Client: The target is a DUF3365 domain-containing protein from Gammaproteobacteria.

Target sequence: MKFISSHASLLCALTLLPLQLSADVAVPDKELKEARSLIKSFGGDLKAALKPAMKSGGPVNAIEVCNLQAGPIAETISSQSDWKVARTSLKVRNADNTPDNWELKTLLQFEQRKAAGEDIKKMDHAEVVTQEGQTLYRYMKAIPTADLCVKCHGSQLDNAVAAKLKEHYPYDQAVGYNVGDIRGAFTLTKIVE

Starting minibinder: NEEAADMEFYEFMSDTLFIFVDEYEDHRHHHHHDDDDDDDDDDDDDEEEEEEMKKDLEDFQEIMEEFMEFMREREERKRKQQQ

This is the structural model for those sequences.
């Protein structure tokens, strides 16, 4: 019994079956730039609300403005684009931040990437996802816990200032995060037709 | 509840600060990469823009410090009322 004839065609067919990643599998660069720009707009709009609130009425007024305005700001940005802009985390305090299955998987992958030494400040993920018959662009950007730019400038805000901040920030541990932890992520979703 | 509102505010402030840190580092990244040519066309405008970003970072750091002091005082007040 001889099975040897013409198996070259079989090998060619197997090489044509590899899961080719077509252009439809990757989120286009234009869309990623828009997603990142929307995150920047969210920060800018929140800044524009918080600075005058802090100046006029201090922390109590700033808390009230944040509680009243953060949701409307996110909704306004979402309504002005085809993206829905939100936040999510593994340690949910606000039920609105509860991750869906894809977000949960992505957050866990972020934890693995962090454990492998990846810089959280540059950590993101984008994916083309099929969900309930729809094609979605999904983008997540990790949010580090209280990672201030002081270290980036080689500031001589030395051990005395760092110790004072640590003494005054027992609430970082009370909120369940330490500096260098992933607090959560910005999560953006766009339905593709 | 008051504690949930305080924690949500802390998270928004921390997230907002991160946005400005990320924006600032992205600005420095463009400066570092020598975009089109090696001319210094990014000197005056980029330096002024960088200074504004640093000021925004300092402003949010100050707000965060004021909030953390407020939280500490409030926790102390609650502890004294519980006797």
């Amino acid at each position: 019994m001889k099975f040897i004839s013409s198996h070259a065609s079989l090998l060619c067919a197997l090489t044509l079956l590899p899961l080719q990643l077509s252009a439809d599998v990757a989120v286009p660069d234009k869309e990623l730039k828009e997603a990142r720009s929307l995150i920047k707009s969210f920060g800018g709009d929140l800044k524009a609300a918080l600075k005058p609130a802090m100046k006029s009425g201090g922390p109590v007024n700033a808390i009230e403005v944040c509680n009243l305005q953060a949701g409307p700001i996110a909704e306004t940005i979402s309504s002005q684009s085809d993206w829905k802009v939100a936040r999510t985390s593994l340690k949910v305090r606000n039920a609105d931040n509860t991750p869906d299955n894809w977000e949960l998987k992505t957050l866990l992958q972020f934890e693995q990437r962090k454990a492998a030494g990846e810089d959280i400040k540059k950590m993101d993920h984008a994916e083309v996802v099929t969900q309930e018959g729809q094609t979605l662009y999904r983008y997540m950007k990790a949010i580090p816990t209280a990672d201030l730019c002081v270290k980036c400038h080689g500031s001589q805000l030395d051990n005395a200032v760092a110790a004072k901040l640590k003494e005054h920030y027992p609430y970082d541990q009370a909120v369940g995060y330490n500096v260098g932890d992933i607090r959560g992520a910005f999560t953006l979703t766009k339905i593709v037709e | 509840n008051e504690e949930a509102a305080d924690m949500e505010f802390y998270e928004f402030m921390s997230d907002t600060l991160f946005i400005f840190v990320d924006e600032y580092e992205d600005h420095r990244h463009h400066h570092h990469h020598d975009d089109d040519d090696d001319d210094d066309d990014d000197d005056d405008d980029d330096e002024e823009e960088e200074e504004e970003m640093k000021k925004d970072l300092e402003d949010f750091q100050e707000i965060m410090e004021e909030f953390m002091e407020f939280m500490r005082e409030r926790e102390e007040r609650k502890r004294k009322q519980q006797q």

Consultant: All structures and effects discussed here are computed predictions, not experimental measurements.

Client: The first mutant is D15→W + E23→D, in the binder's first helix. D15 forms salt bridges with target R87 and R183 and touches I143, while E23 rests against target K40. What happens?

Consultant: Predicted binding is reduced, so the starting sequence remains the working design. No reliable bound arrangement emerges. Tryptophan cannot balance the arginines' charge as aspartate does, which is a plausible cause, though the replacements are not separated.

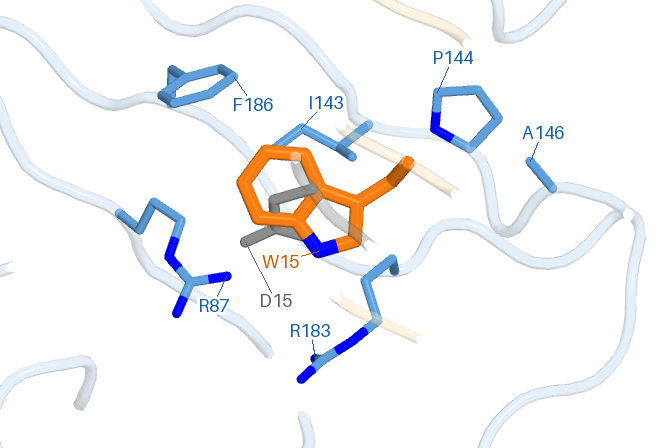
D15→W near target R87, I143 and R183, with the old side chain gray, the new one orange and target residues blue. Dashes in these pictures mark polar contacts in a single prediction; only those that persist from model to model count as bonds in the text.

Client: What about F12→E + F20→H, on the same helix? F12 sits among target F42, L46, C66, A70 and R87, and F20 lies against target G43 and K47.

Consultant: The pair is predicted to be damaging, and the binder cannot be placed with confidence. Burying a carboxylate in largely nonpolar surroundings is probably costly, and the more polar histidine may add to the loss.

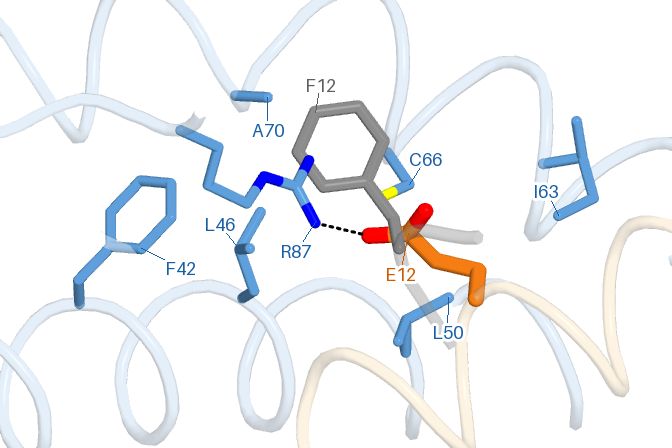
F12→E among target F42, L46, C66, A70 and R87.

Client: Next is Y10→Q + E66→W. Y10 touches target V175, and E66, on the binder's second helix, touches target M54.

Consultant: This mutant reduces predicted binding. Its position on the target is too uncertain to give new contacts, so either the lost ring at 10 or the added bulk at 66 could be responsible.

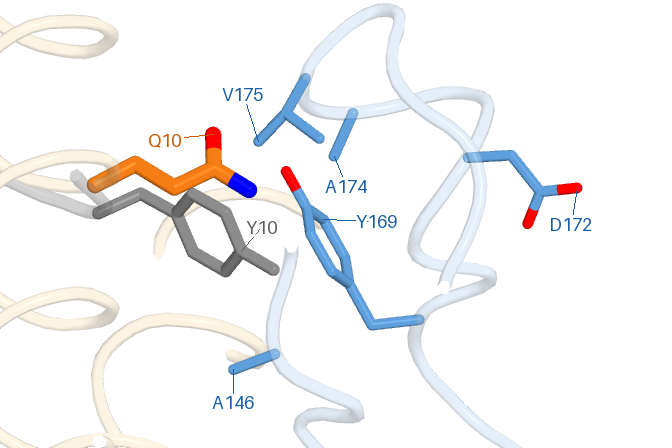
Y10→Q near target Y169, D172 and V175.

Client: How does M7→Q + F60→M fare? M7 lies against target R93 and V175, and F60 against target K47.

Consultant: Predicted binding is greatly improved, and this becomes the working design. Q7 keeps the old partners and adds target Y171, while M60 still meets K47. Elsewhere, binder Y10, V21 and I63 gain contact with target D172, L148 and L50, respectively. Glutamine may suit the polar neighborhood of R93, and flexible methionine may let the helices settle closer, but neither can be credited alone.

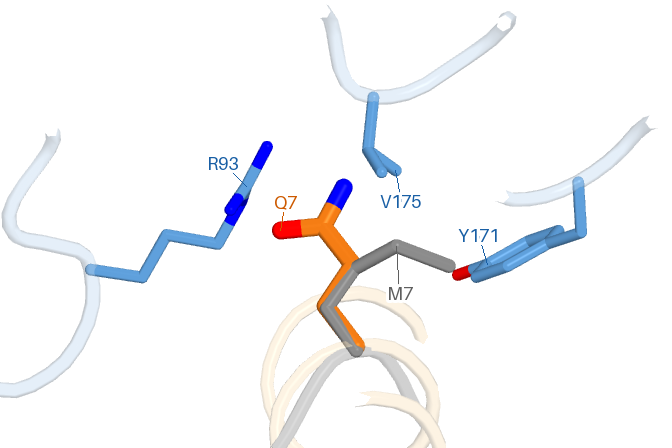
M7→Q beside target R93, Y171 and V175.

Client: And F9→W + E25→R? F9 nestles against target L50, A62, I63 and C66, whereas E25 only grazes target K121.

Consultant: Together they are predicted to be damaging. W9 keeps its other neighbors but loses L50. R25 hydrogen-bonds to the K121 backbone, yet brings positive charge close to target K122 and K141, and binder E8 loses its salt bridge to target R87. Charge repulsion and an oversized ring are both reasonable suspects.

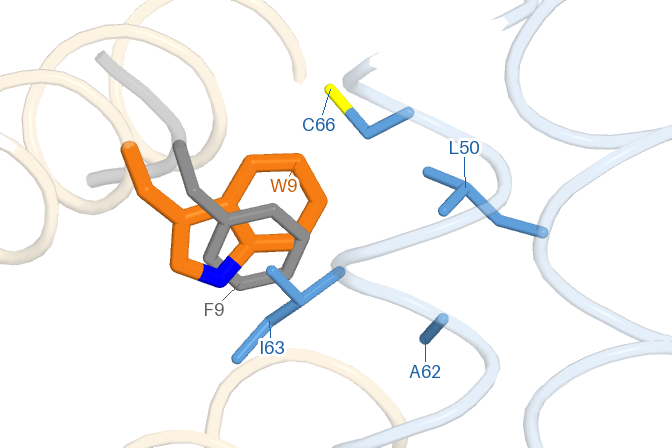
F9→W against target L50, A62, I63 and C66.

Client: Consider E23→W + E65→Q + F67→Y. E23 touches target K40, E65 forms a salt bridge with target K164, and F67 leans on target I63.

Consultant: Predicted binding is sharply reduced. W23 and Y67 keep the same partners, but Q65 loses the salt bridge and only brushes target L157. The contacts of binder Y10 with target D172 and binder V21 with target L148 also disappear. Removing acids near lysines may hurt, as may adding a hydroxyl beside a nonpolar side chain.

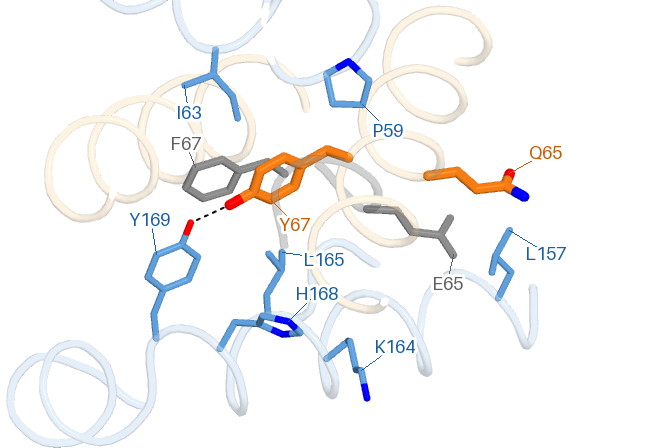
F67→Y and E65→Q with target I63, L157 and K164.

Client: What of D56→T + E66→Y, both in the second helix? D56 makes a salt bridge to target K47, and E66 rests on target M54.

Consultant: The combination is predicted to be severely damaging. No dependable model of the complex results, so contacts cannot tell us why.

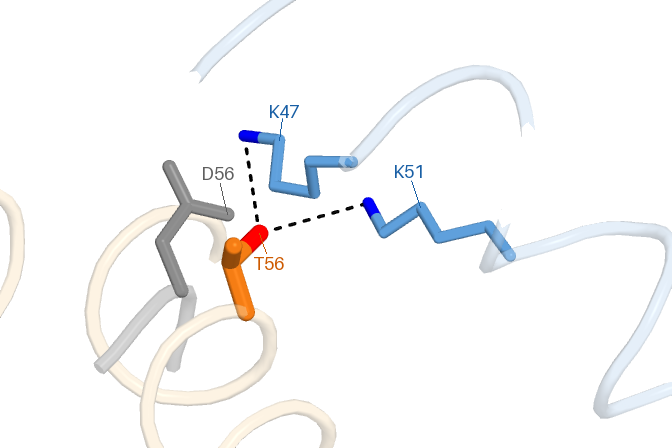
D56→T near target K47 and K51.

Client: Then D56→N + Q61→M + R72→V? D56 has that bridge to K47, Q61 has no steady partner, and R72 hydrogen-bonds to target H168.

Consultant: These are predicted to be tolerated, with binding about unchanged, and they are not carried forward. N56 hydrogen-bonds to K47, M61 skims target C152, and V72 meets target L165, as does binder M68. A neutral hydrogen bond may be enough at 56, although gains and losses could be cancelling.

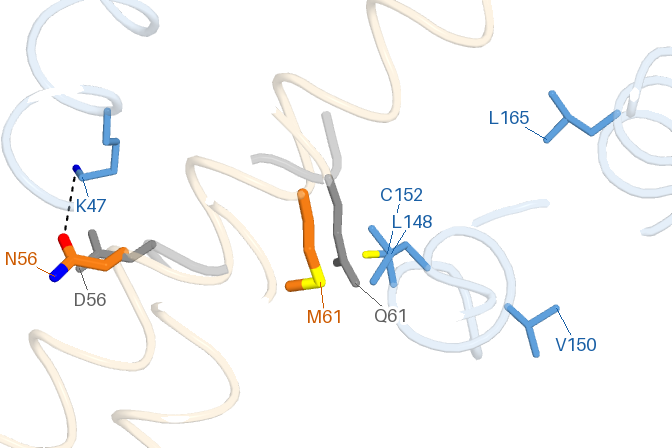
Q61→M and D56→N with target K47 and C152.

Client: Take I19→L + E58→H + E69→L. I19 fits against target I39, G43 and F186, and neither glutamate has a lasting target contact.

Consultant: Here predicted binding is reduced. L19 retains I39 and F186 but loses G43. Binder M68 also parts from target H168, although binder E23 gains a salt bridge to target K40. Isoleucine's branching may fit this spot better, but the other replacements could act indirectly by removing negative charge.

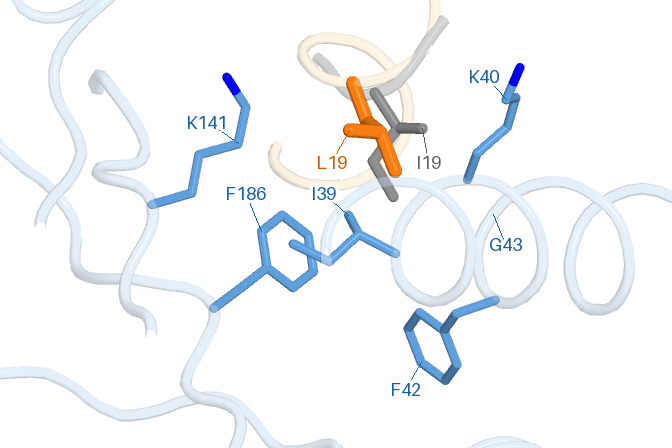
I19→L among target I39, G43 and F186.

Client: What does D15→V + F18→H do? D15 pairs with target R87 and R183, and F18 spreads across target K121, K141, I143, P144 and L148.

Consultant: It greatly reduces predicted binding. V15 touches target I143 and F186 but makes no salt bridges. H18 keeps P144 and hydrogen-bonds to the backbone of target D147, giving up its other partners. The new contacts probably cannot repay the lost charge pairing and broad aromatic packing.

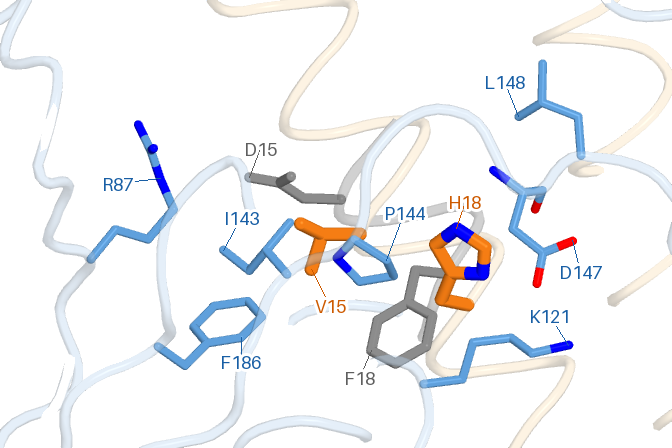
F18→H and D15→V with target R87, I143, P144, D147 and F186.

Client: Now Y10→D + F18→I + M71→W. Y10 contacts target Y171 and D172, F18 covers the patch just described, and M71 touches target Y171.

Consultant: This set is predicted to be very damaging, leaving no trustworthy placement of the binder. Aspartate could repel target D172, isoleucine may cover less surface than phenylalanine, and tryptophan may crowd its site. Their shares are unknown.

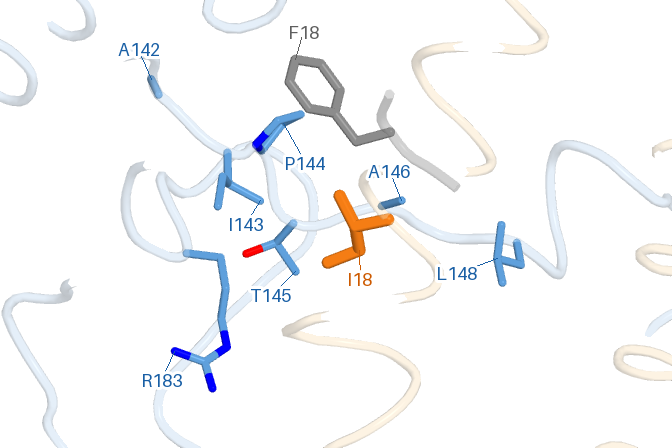
F18→I near target I143, P144 and L148.

Client: How about F20→R + R72→L? F20 lies over target G43 and K47, and R72 has its hydrogen bond to target H168.

Consultant: Predicted binding is much reduced, and the binder shifts on the target. R20 makes only glancing contact with target K40, G43 and G44, L72 moves onto target K164, and binder T16 loses target L46. Since an earlier mutant tolerates valine at 72, suspicion falls more on R20, which puts positive charge on a lysine-rich target helix.

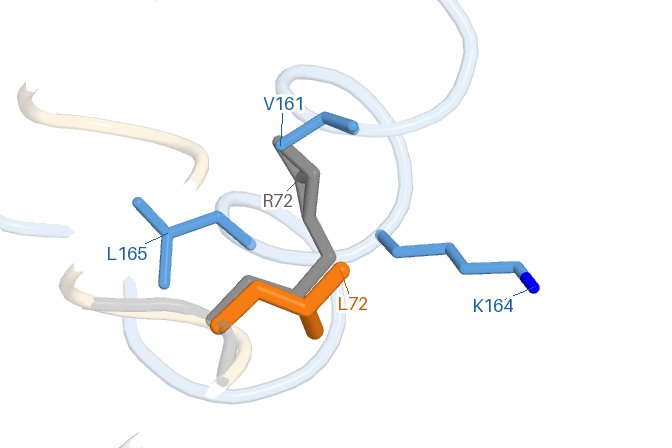
R72→L near target V161, K164 and L165, with the old binder overlaid on the new pose.

Client: What is expected of E11→N + D22→E? E11 forms salt bridges with target R93 and R183, and D22 with target K141.

Consultant: The pair is predicted to be advantageous and joins the working design. N11 only lightly meets target R87, R93 and R183, while E22 keeps the K141 bridge. Binder A5 gains a backbone hydrogen bond to target N67, binder E8 also reaches N67, and binder T16 meets target F42. Because salt bridges are lost, the local contacts do not explain the gain. A small resettling of the first helix might.

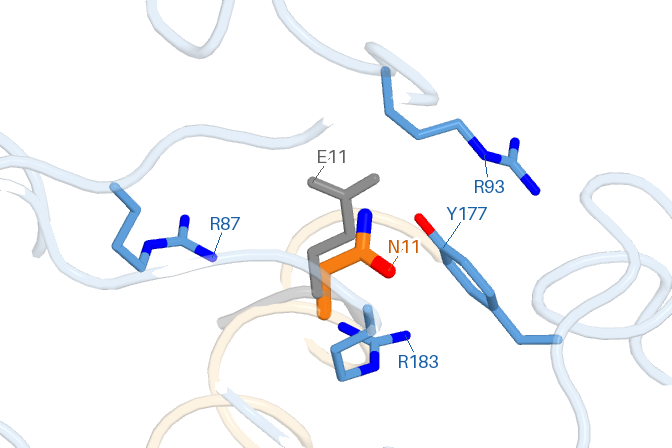
E11→N beside target R87, R93 and R183.

Client: From there, E3→H + E22→Y? E3 has no stable target contact, and E22 holds the bridge to target K141.

Consultant: That leaves predicted binding reduced. H3 finds no steady partner either, and Y22 lies against target K121 and K141 without the charge pairing. The lost salt bridge is the likelier cause, though it is not isolated.

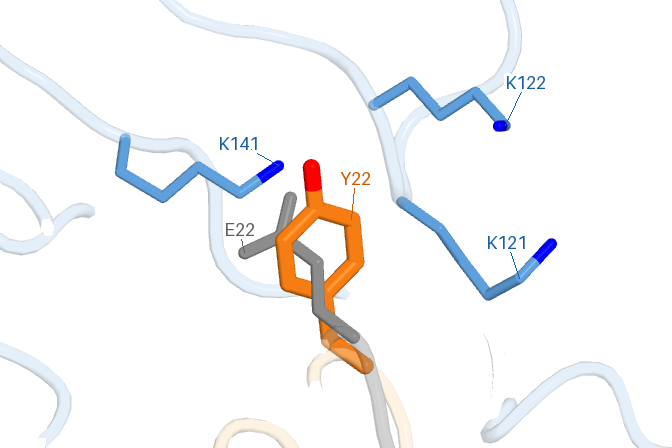
E22→Y with target K121, K122 and K141.

Client: And Q7→Y + F9→N + E75→D? Q7 touches target Y171, F9 occupies the patch of target L50, A62, I63 and C66, and E75 has no consistent partner.

Consultant: The mutant is predicted to be highly damaging, and its bound geometry is unresolved. A small polar asparagine would probably leave the hydrophobic patch poorly covered, and tyrosine at 7 may contribute.

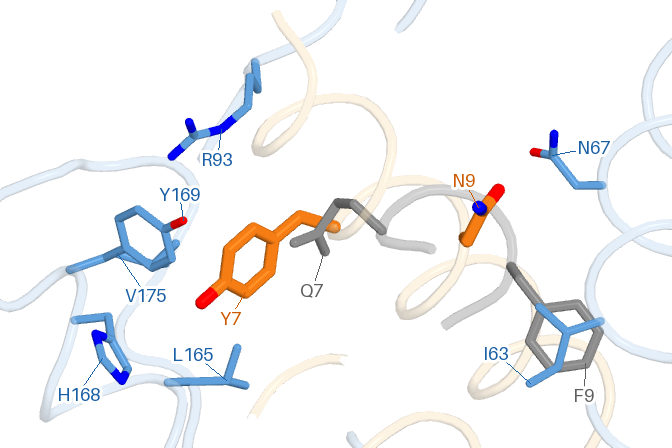
F9→N and Q7→Y with target I63, N67, R93 and Y169.

Client: What about F12→V + E23→D + D26→E? F12 contacts target F42, L46, C66, A70 and R87, E23 touches target K40, and D26 forms a salt bridge with target K122.

Consultant: Predicted binding is improved, and all three enter the working design. V12 keeps L46, C66 and A70, D23 gains a salt bridge to K40, and E26 has no steady contact. A smaller nonpolar residue appears sufficient at 12, and the shorter acid may align better with K40, but the gain belongs to the set.

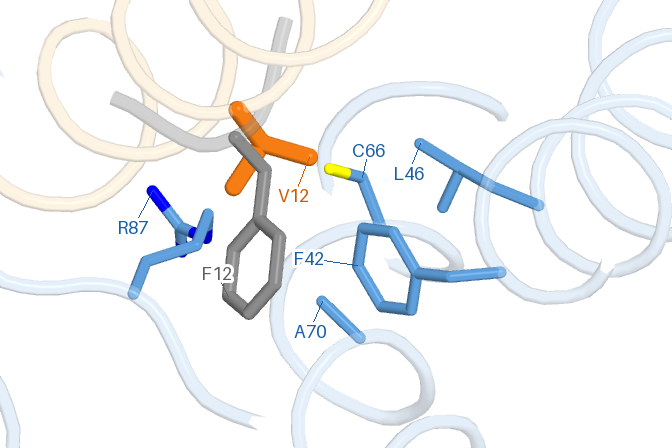
F12→V among target F42, L46, C66, A70 and R87.

Client: Which design comes out best overall?

Consultant: The one carrying M7→Q + E11→N + F12→V + D22→E + E23→D + D26→E + F60→M. Its predicted binding is greatly improved over the start, and its interface is modelled with confidence.

Final sequence: NEEAADQEFYNVMSDTLFIFVEDYEEHRHHHHHDDDDDDDDDDDDDEEEEEEMKKDLEDMQEIMEEFMEFMREREERKRKQQQ

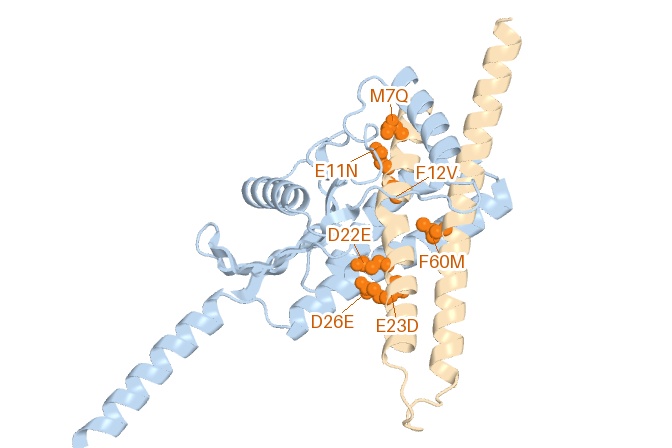
The whole final complex, with the target pale blue, the binder pale orange and side chains that differ from the start as orange spheres.

Client: So what does this target want from a binder?

Consultant: Every mutant combines replacements, so preferences at single positions are inferences. On the first helix, the predictions favor a nonpolar face: phenylalanine at 9 against target L50, A62, I63 and C66, a hydrophobic residue at 12 that can be as small as valine, and isoleucine at 19 against target I39 and F186. They also favor phenylalanine at 18, over target K121 and P144, and at 20, over target G43 and K47.

Around that face they favor acids matched to basic residues: binder D15 with target R87 and R183, E22 with target K141, and D23 with target K40. Not every salt bridge is needed, since neutral asparagine serves at 11 and hydrogen-bonds to target R183 in the final model. Glutamine at 7 is favored together with methionine at 60. On the second helix, binder D56 and D59 pair with target K47, while binder I63 covers target L50, and binder F67 and F70 cover target I63.

The predictions disfavor mutants that put polar or charged side chains at 9, 12, 18 or 20, remove the acid at 15 or 22, or place arginine near the target's lysines. Extra bulk is no shortcut either, as every mutant that introduces tryptophan has reduced predicted binding.